# Fitting an antibody Fv to an XRE family regulator

The binder covers a mostly helical surface on an XRE family transcriptional regulator from Cyanophyceae. Charged side chains crowd an early helix and the loop after it, beside a pair of tryptophans.

Target: MELDEFLRHWDVSREELAFICDCSLTTVNHWFSQGVDQRIPSEKHKQRLALAHHIWTAIQTEPEYLQKLRDVYYQKRRRNPAK

Starting Fv: VH: QVQLQQSDAELVKPGASVKISCKASGYGFTLRRMHWVKQKPEQGLEWIGYIRPRTGTAKYNEKFKGKATLTADKSSSTAYMQLNSLTSEDSAVYFCKMHPGEYWGQGTTLTVSS VL: DIVMTQSQKFMSTSLGNRVSVTCKASQNVRSFLAWFQQKPGQSPKTLIYSATTRKSGVPDRFTGSGSGTDFTLTINNVQSEDLAEYFCQQSYDFRLTFGGGTKLEIK

Predicted starting complex, target first:
């Protein structure tokens, strides 16, 4: 999923994007830079955006036990050791 | 299951103010913008603005600047729209809707009667 | 602002027929277009989002097509419960804009 498409669905911070894409905040900041420092998300980053989109869309329509499994997933990701 | 539950219909006098609520459930309230839409009988849909529950910031249609004020309460997962200085032109059904378009509230009918 | 135009305000058809409701955007909105159904006294119901994706629970006789500026909602095998008003909406810009609506009637 392209970054601009993802952001047209979801209101997330750059820190949350870094968590979703499993990359540094510095990497995410380059996606929003102007001029020569601008970078685009890699295919791996786009796959992680698509996964997050699927999970968050599915949580809206899925049974509570699947929502709890996704809560554990995001808690595990959020608890990753600091840099 | 996503649900947007709006407050009950209102009957008010000209010059009054009202505050319409939209309680969200079944999704992460801060993950999406919340829009407000006006519909008069036999007329089209008119965008009022959106609130970003994550930051509390809003954007407005120029036509509704000064008329509408959008807020959100993260702790109760509730968006609010206040309408000021009411006239008969404000009589309409008002909807909240989740961005980008999958879910609508049931609507709140506002009647401004002299 | 992006203007959404539905050129037909009213359309008449017979049960079992195919009808097409059109929507034109004043600028390229890519696939950020939704179609809604509204019956009298009810809130709008989403039929199609992302121009072509049918929302869960919507009958497959409803199909969305198009991208960019020209979009079509096609209703195959029209049923009595399909008598409603149909609106398009763009979300390419967060300042949402709506088509004027198309009322579907049975003759």
């Amino acid at each position: 999923m392209e970054l601009d498409e993802f952001l047209r669905h979801w209101d997330v911070s750059r820190e949350e994007l870094a968590f979703i894409c499993d990359c540094s905040l510095t990497t995410v900041n380059h996606w929003f830079s102007q001029g020569v420092d601008q970078r685009i998300p890699s295919e791996k980053h786009k796959q992680r955006l698509a996964l997050a989109h699927h999970i968050w869309t599915a949580i809206q329509t899925e049974p509570e036990y699947l929502q709890k499994l996704r809560d554990v997933y995001y808690q595990k990701r959020r608890r990753n050791p600091a840099k | 299951q996503v649900q947007l539950q709006q407050s009950d219909a209102e009957l008010v006098k000209p010059g009054a103010s009202v505050k319409i609520s939209c309680k969200a459930s079944g999704y992460g309230f801060t993950l999406r913008r919340m829009h407000w839409v006006k519909q008069k009988p036999e007329q089209g849909l008119e965008w009022i603005g959106y609130i970003r529950p994550r930051t509390g910031t809003a954007k407005y249609n120029e036509k509704f600047k000064g008329k509408a004020t959008l807020t959100a309460d993260k702790s109760s997962s509730t968006a609010y729209m206040q309408l000021n200085s009411l006239t008969s032109e404000d009589s309409a059904v008002y909807f909240c809707k989740m961005h980008p378009g999958e879910y609508w509230g049931q609507g709140t009918t506002l009647t401004v009667s002299s | 602002d992006i203007v959404m135009t539905q050129s037909q305000k009213f359309m008449s058809t017979s049960l079992g027929n195919r009808v097409s409701v059109t929507c034109k955007a004043s600028q390229n909105v890519r696939s950020f277009l939704a179609w809604f159904q509204q019956k009298p006294g009810q809130s709008p119901k989403t039929l199609i989002y992302s121009a072509t994706t049918r929302k869960s629970g919507v009958p497959d006789r409803f199909t969305g097509s198009g991208s960019g500026t020209d979009f079509t909602l096609t209703i195959n095998n029209v049923q009595s419960e399909d008598l409603a008003e149909y609106f398009c909406q763009q979300s390419y810009d967060f300042r949402l804009t709506f088509g004027g609506g198309t009322k579907l009637e049975i003759k």

Numbering is sequential along each chain. Binder residues are marked VH or VL, and unmarked residues are the target's. Nothing here is measured: the structures are models, and every verdict on binding comes from scoring a predicted interface.

Initially, VL R30, F32, Y92 and F94 gather around D4, E5 and R8. VH R52 and R54 pair with D11 and E16 respectively, VH L31 rests against W10 and W56, and VH Y27 against Q60. This design is the first baseline.

## 1. VL F94Y

With VL F94Y, computed binding goes down. The CDR-L3 phenylalanine lies against R8, whereas tyrosine finds no lasting partner. The added hydroxyl may fit poorly beside the arginine.

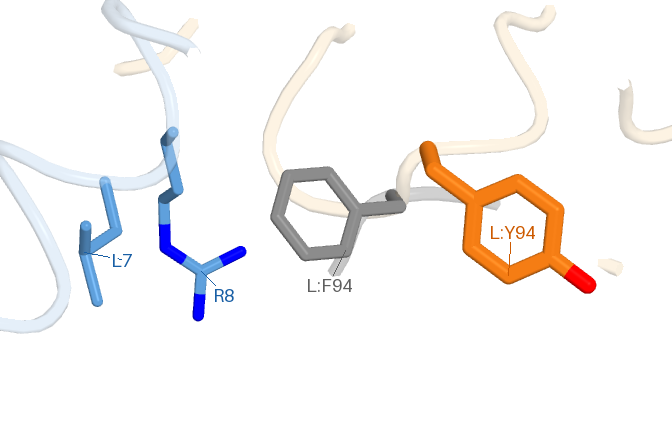
VL F94Y near target L7 and R8, with the old side chain gray, the new one orange and target residues blue. In every panel, a dashed line is a polar contact in that particular model; a bond that most other predictions lack is treated as absent in the text.

## 2. VH T55Y, VL R30G/F94Y

The variant VH T55Y with VL R30G/F94Y ranks worse. VH Y55 gains packing on D11, but the VL changes give up the D4 salt bridge and packing on R8. The pose shifts, and VH lets go of Q60. No single change can be blamed.

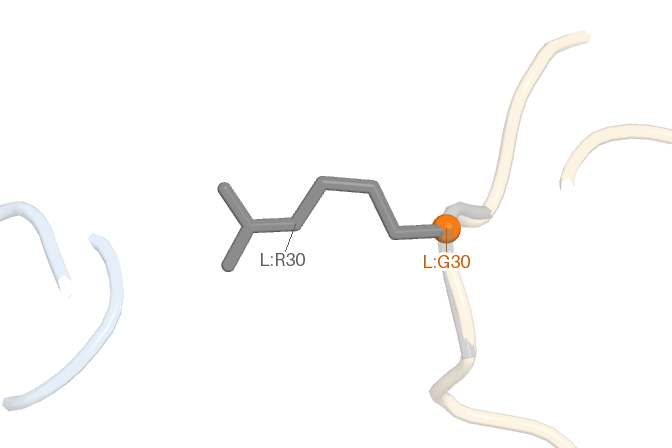
VL R30G, with the old binder laid onto the new pose and no target residue near enough to draw.

## 3. VH R52Q

VH R52Q is predicted to bind far worse, and no reliable pose emerges. The CDR-H2 arginine forms a salt bridge with D11 that the shorter, neutral glutamine cannot make, which suggests this pairing anchors the complex.

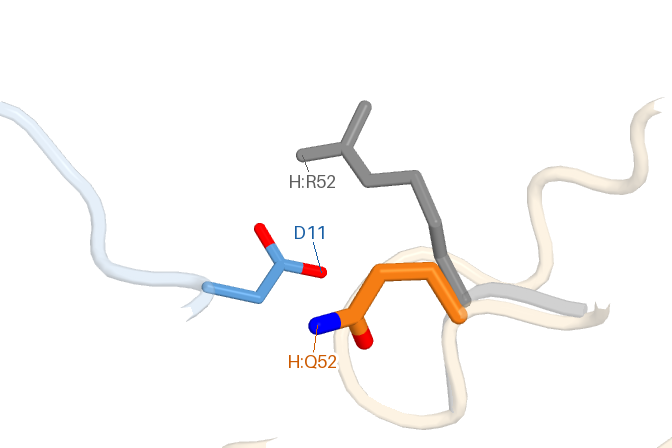
VH R52Q and target D11, with the variant laid onto the earlier pose.

## 4. VL R30S

VL R30S is far inferior by the score. Serine removes a like charge near R8 but forfeits the salt bridge to D4, and VL F94 also slips off R8. Here the CDR-L1 arginine's attraction apparently outweighs its repulsion.

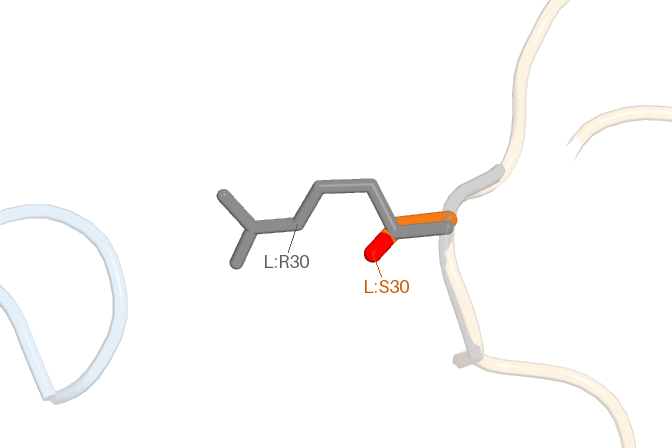
VL R30S, with the old binder laid onto the new pose and no target residue within drawing range.

## 5. VH L31R, VL R30I/F32H

Together, VH L31R and VL R30I/F32H are predicted to weaken binding. VH R31 keeps the backbone hydrogen bond to D11 but abandons W10 and W56, and its salt bridge to E16 merely replaces that of VH R54. VL I30 loses D4, while VL H32 only grazes E5 and R8, where phenylalanine packed.

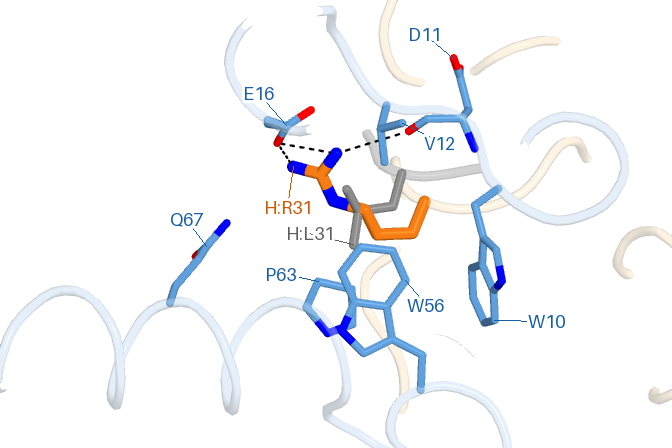
VH L31R among target W10, D11, E16 and W56.

## 6. VH Y27W

VH Y27W ranks better and becomes the baseline. Tyrosine at this CDR-H1 position touches only Q60. Tryptophan spreads over W56 and the loop from I59 to P63, and hydrogen-bonds to the I59 backbone. The broader ring probably explains the gain, though the pose also shifts, bringing VH H99 and P100 against H9.

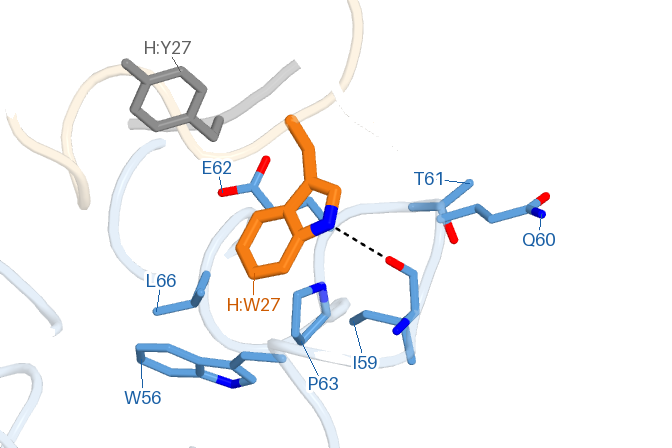
VH Y27W beside target W56, I59 to P63, and L66.

## 7. VH L31S, VL F32G/F94G

Computed binding falls sharply with VH L31S and VL F32G/F94G. Serine preserves the backbone bond to D11, but the glycines strip away the rings that covered E5, R8 and H9. That lost packing is a plausible cause, although VH W27 also loosens its hold on the target loop.

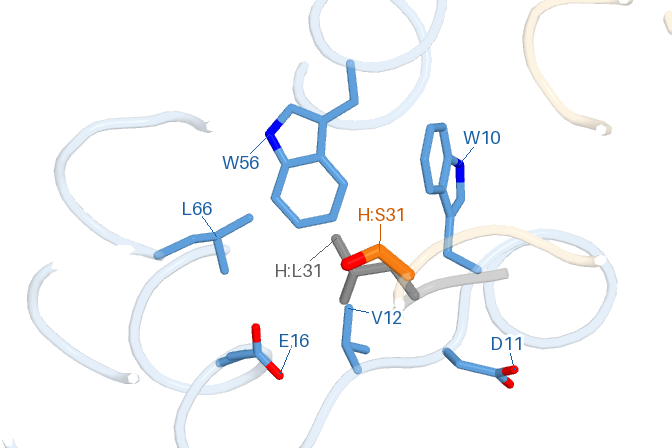
VH L31S near target W10, D11 and W56.

## 8. VH R32F, VL S50N/F94Y

Combining VH R32F with VL S50N/F94Y ranks far worse. In the baseline, VH R32 packs against W10, VL F94 against R8, and VL S50 has no regular partner. The variant yields no trustworthy pose, so its contacts cannot explain the drop.

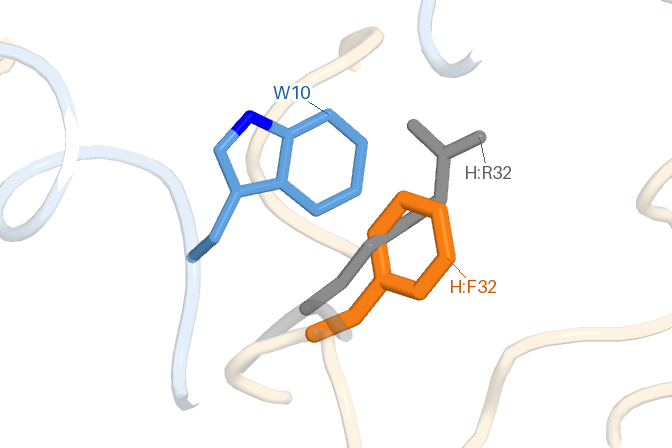
VH R32F beside target W10.

## 9. VH T30E/L31Y, VL Y92W

VH T30E/L31Y with VL Y92W is predicted to bind better, and all are carried forward. VH T30 only brushed D11, but glutamate reaches a later helix, forming a salt bridge with R70 and a hydrogen bond with Y74. VH Y31 keeps the D11 backbone bond, packs on L66 and hydrogen-bonds to its backbone and to R70. VL W92 retains the backbone bond to R8 and extends its packing to E5. The wider footprint likely helps, even as VL F94 leaves R8, but no change is tested alone.

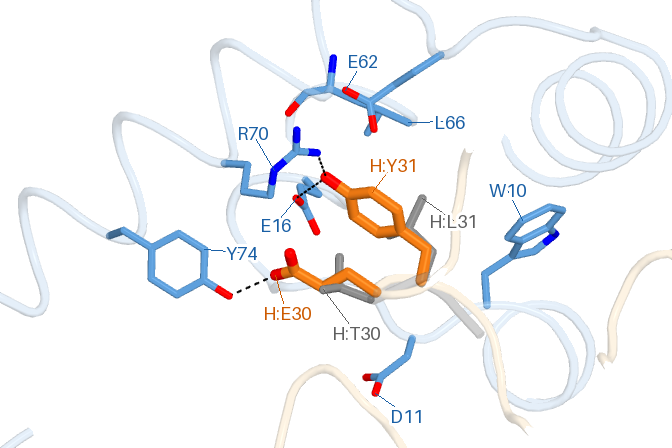
VH L31Y and T30E near target D11, L66, R70 and Y74.

## 10. VH Y31F/P100D, VL S50Q

The changes VH Y31F/P100D and VL S50Q are inferior by the score. Lacking the hydroxyl, VH F31 loses L66 and R70. VH D100 gains a hydrogen bond to H9 but drops proline's packing on W10, and VL Q50 also settles against H9. As the pose shifts, VH W27 loses part of its grip. The hydroxyl may matter, but its effect is not isolated.

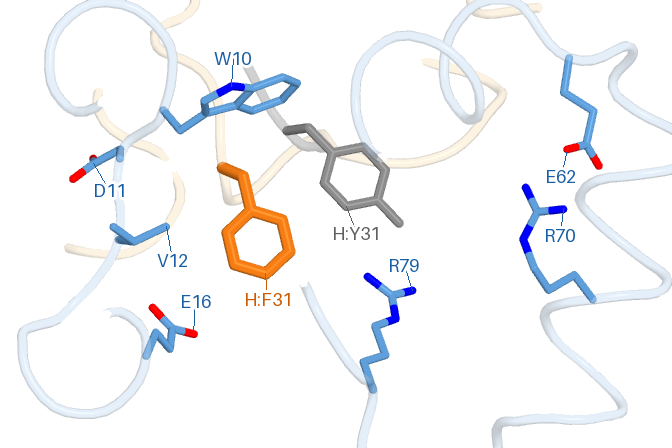
VH Y31F near target D11, E62 and R70.

## 11. VH T55Y/G101Q, VL L96E

VH T55Y/G101Q with VL L96E is predicted to strengthen binding, giving a new baseline. None of the old residues held the target consistently. Now VH Y55 lies against D11, and VH Q101 packs on T57 and hydrogen-bonds to its backbone. VL E96 makes no lasting target contact, while VH R33 gains a salt bridge to D11. VH T55Y also appeared in variant 2, so its own worth remains uncertain.

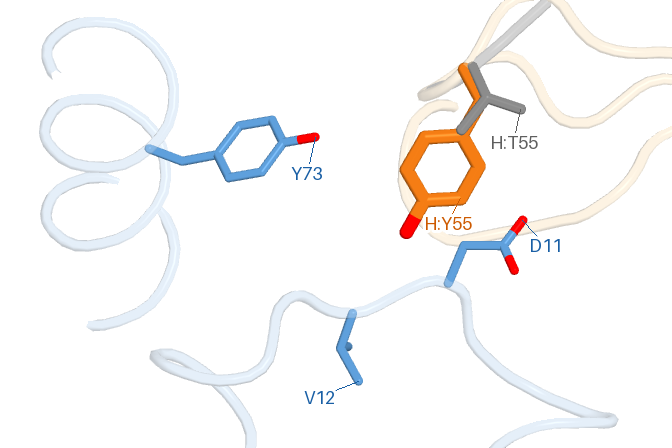
VH T55Y with target D11, V12 and Y73.

## 12. VH G28N/H99R, VL W92F

With VH G28N/H99R and VL W92F, computed binding goes down steeply. The Fv docks differently: VH N28 meets Q60, VH R99 trades H9 for a salt bridge with D11, and VL F92 leaves E5 and R8 for the target's own F32. These new contacts apparently cannot replace the previous arrangement.

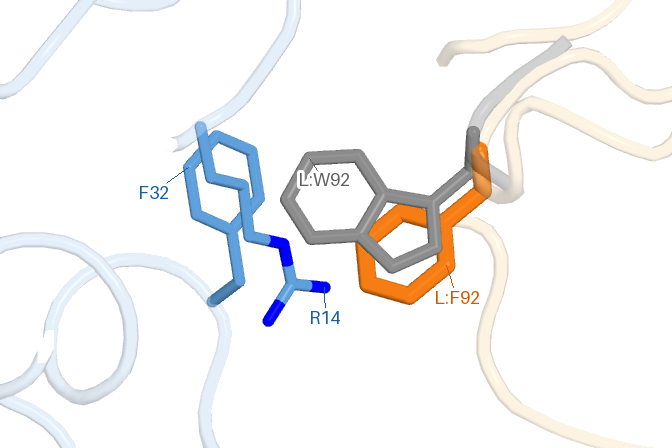
VL W92F with target R14 and F32, the old binder laid onto the new pose.

## 13. VH W27Y, VL R30G/W92Y

VH W27Y with VL R30G/W92Y ranks far worse and gives no dependable pose. It removes the tryptophans covering the Q60 loop and R8, along with the arginine paired with D4 and E5. The drop fits variants 4 and 6.

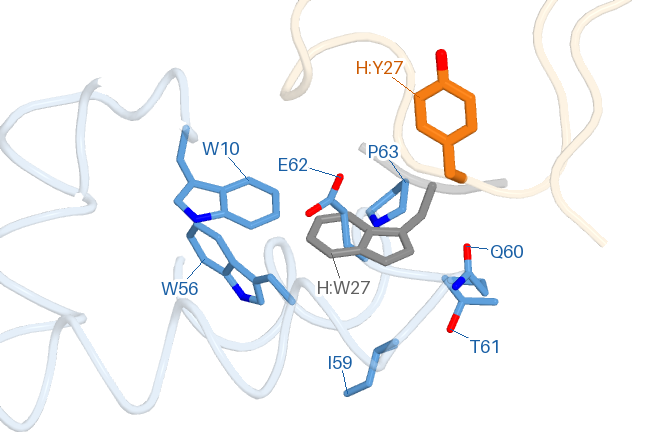
VH W27Y beside target W10, W56 and I59 to P63.

## 14. VL Y49G

VL Y49G leaves computed binding about level, and the baseline stays. This framework tyrosine only skims T57, so glycine gives up little. VL R30 also loses its salt bridges without evident cost, suggesting that they matter less in this expanded interface.

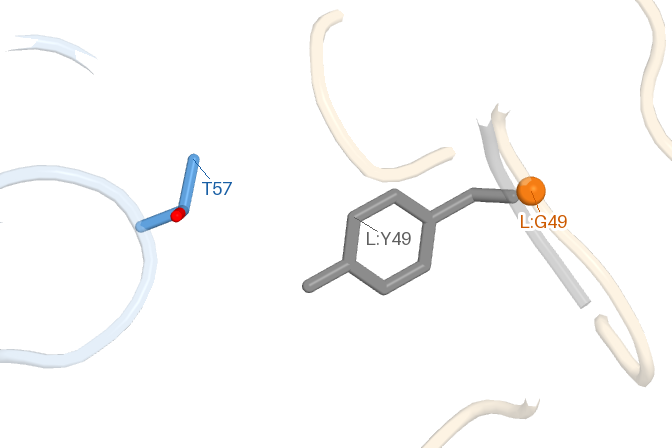
VL Y49G beside target T57.

## 15. VH R33Y/R52N/Y55R

VH R33Y/R52N/Y55R is predicted to bind much worse. VH Y33 and N52 hydrogen-bond to D11 where the arginines formed salt bridges, and the bonds from VH R33 to the L7 and R8 backbone disappear. VH R55 supplies a new salt bridge to D11, so placement of the charge probably matters as well as its presence.

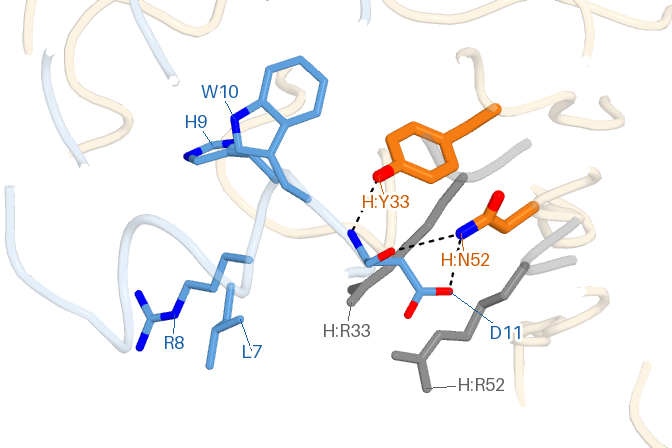
VH R33Y and R52N along target L7 to D11.

## 16. VL Y49T

VL Y49T ranks about the same and is not kept. Threonine loses the faint contact with T57, and VL R30 again releases D4 and E5. As with glycine, the position seems tolerant.

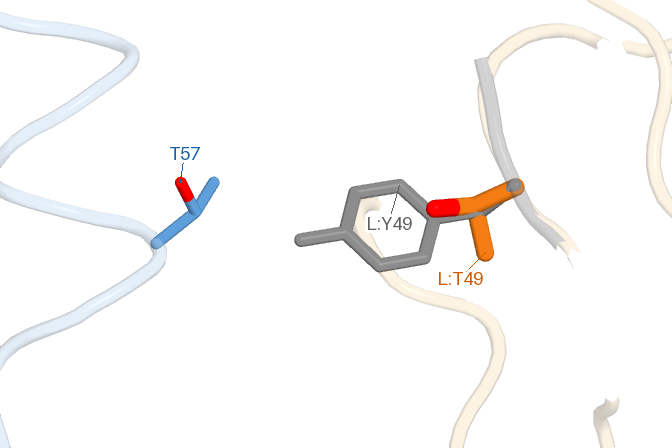
VL Y49T next to target T57.

## What this target wants

The best design is variant 11, which ranks far better than the start and has a confidently predicted interface. It carries VH Y27W/T30E/L31Y/T55Y/G101Q and VL Y92W/L96E.

Final Fv: VH: QVQLQQSDAELVKPGASVKISCKASGWGFEYRRMHWVKQKPEQGLEWIGYIRPRYGTAKYNEKFKGKATLTADKSSSTAYMQLNSLTSEDSAVYFCKMHPQEYWGQGTTLTVSS VL: DIVMTQSQKFMSTSLGNRVSVTCKASQNVRSFLAWFQQKPGQSPKTLIYSATTRKSGVPDRFTGSGSGTDFTLTINNVQSEDLAEYFCQQSWDFRETFGGGTKLEIK

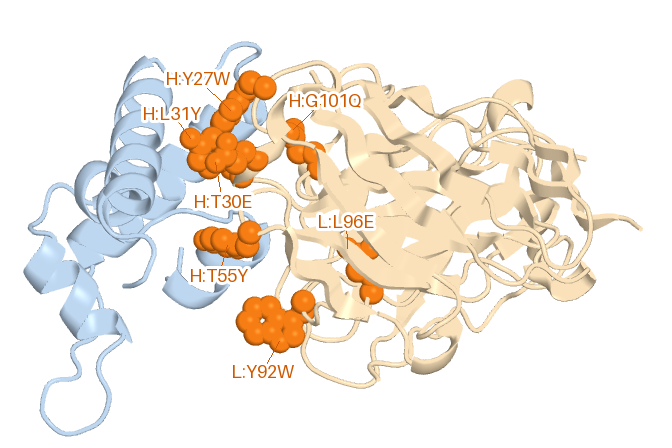
The final complex, target pale blue and binder pale orange, with side chains that differ from the start as orange spheres.

The predictions favor a tryptophan at VH 27, spanning W56 and the following loop, and an arginine at VH 52, paired with D11. Both rest on single changes. So does arginine at VL 30, facing D4, though its salt bridges look dispensable later.

Evidence from combined changes favors glutamate at VH 30 and tyrosine at VH 31 for the helix bearing L66, R70 and Y74. It also supports arginine at VH 33 by D11, glutamine at VH 101 by T57, and aromatic rings at VL 32 and 92 over E5 and R8.

The predictions argue against neutralizing or relocating the arginines around D11, shrinking those rings, or placing tyrosine at VL 94. VL 49, at the rim, appears to need no particular side chain.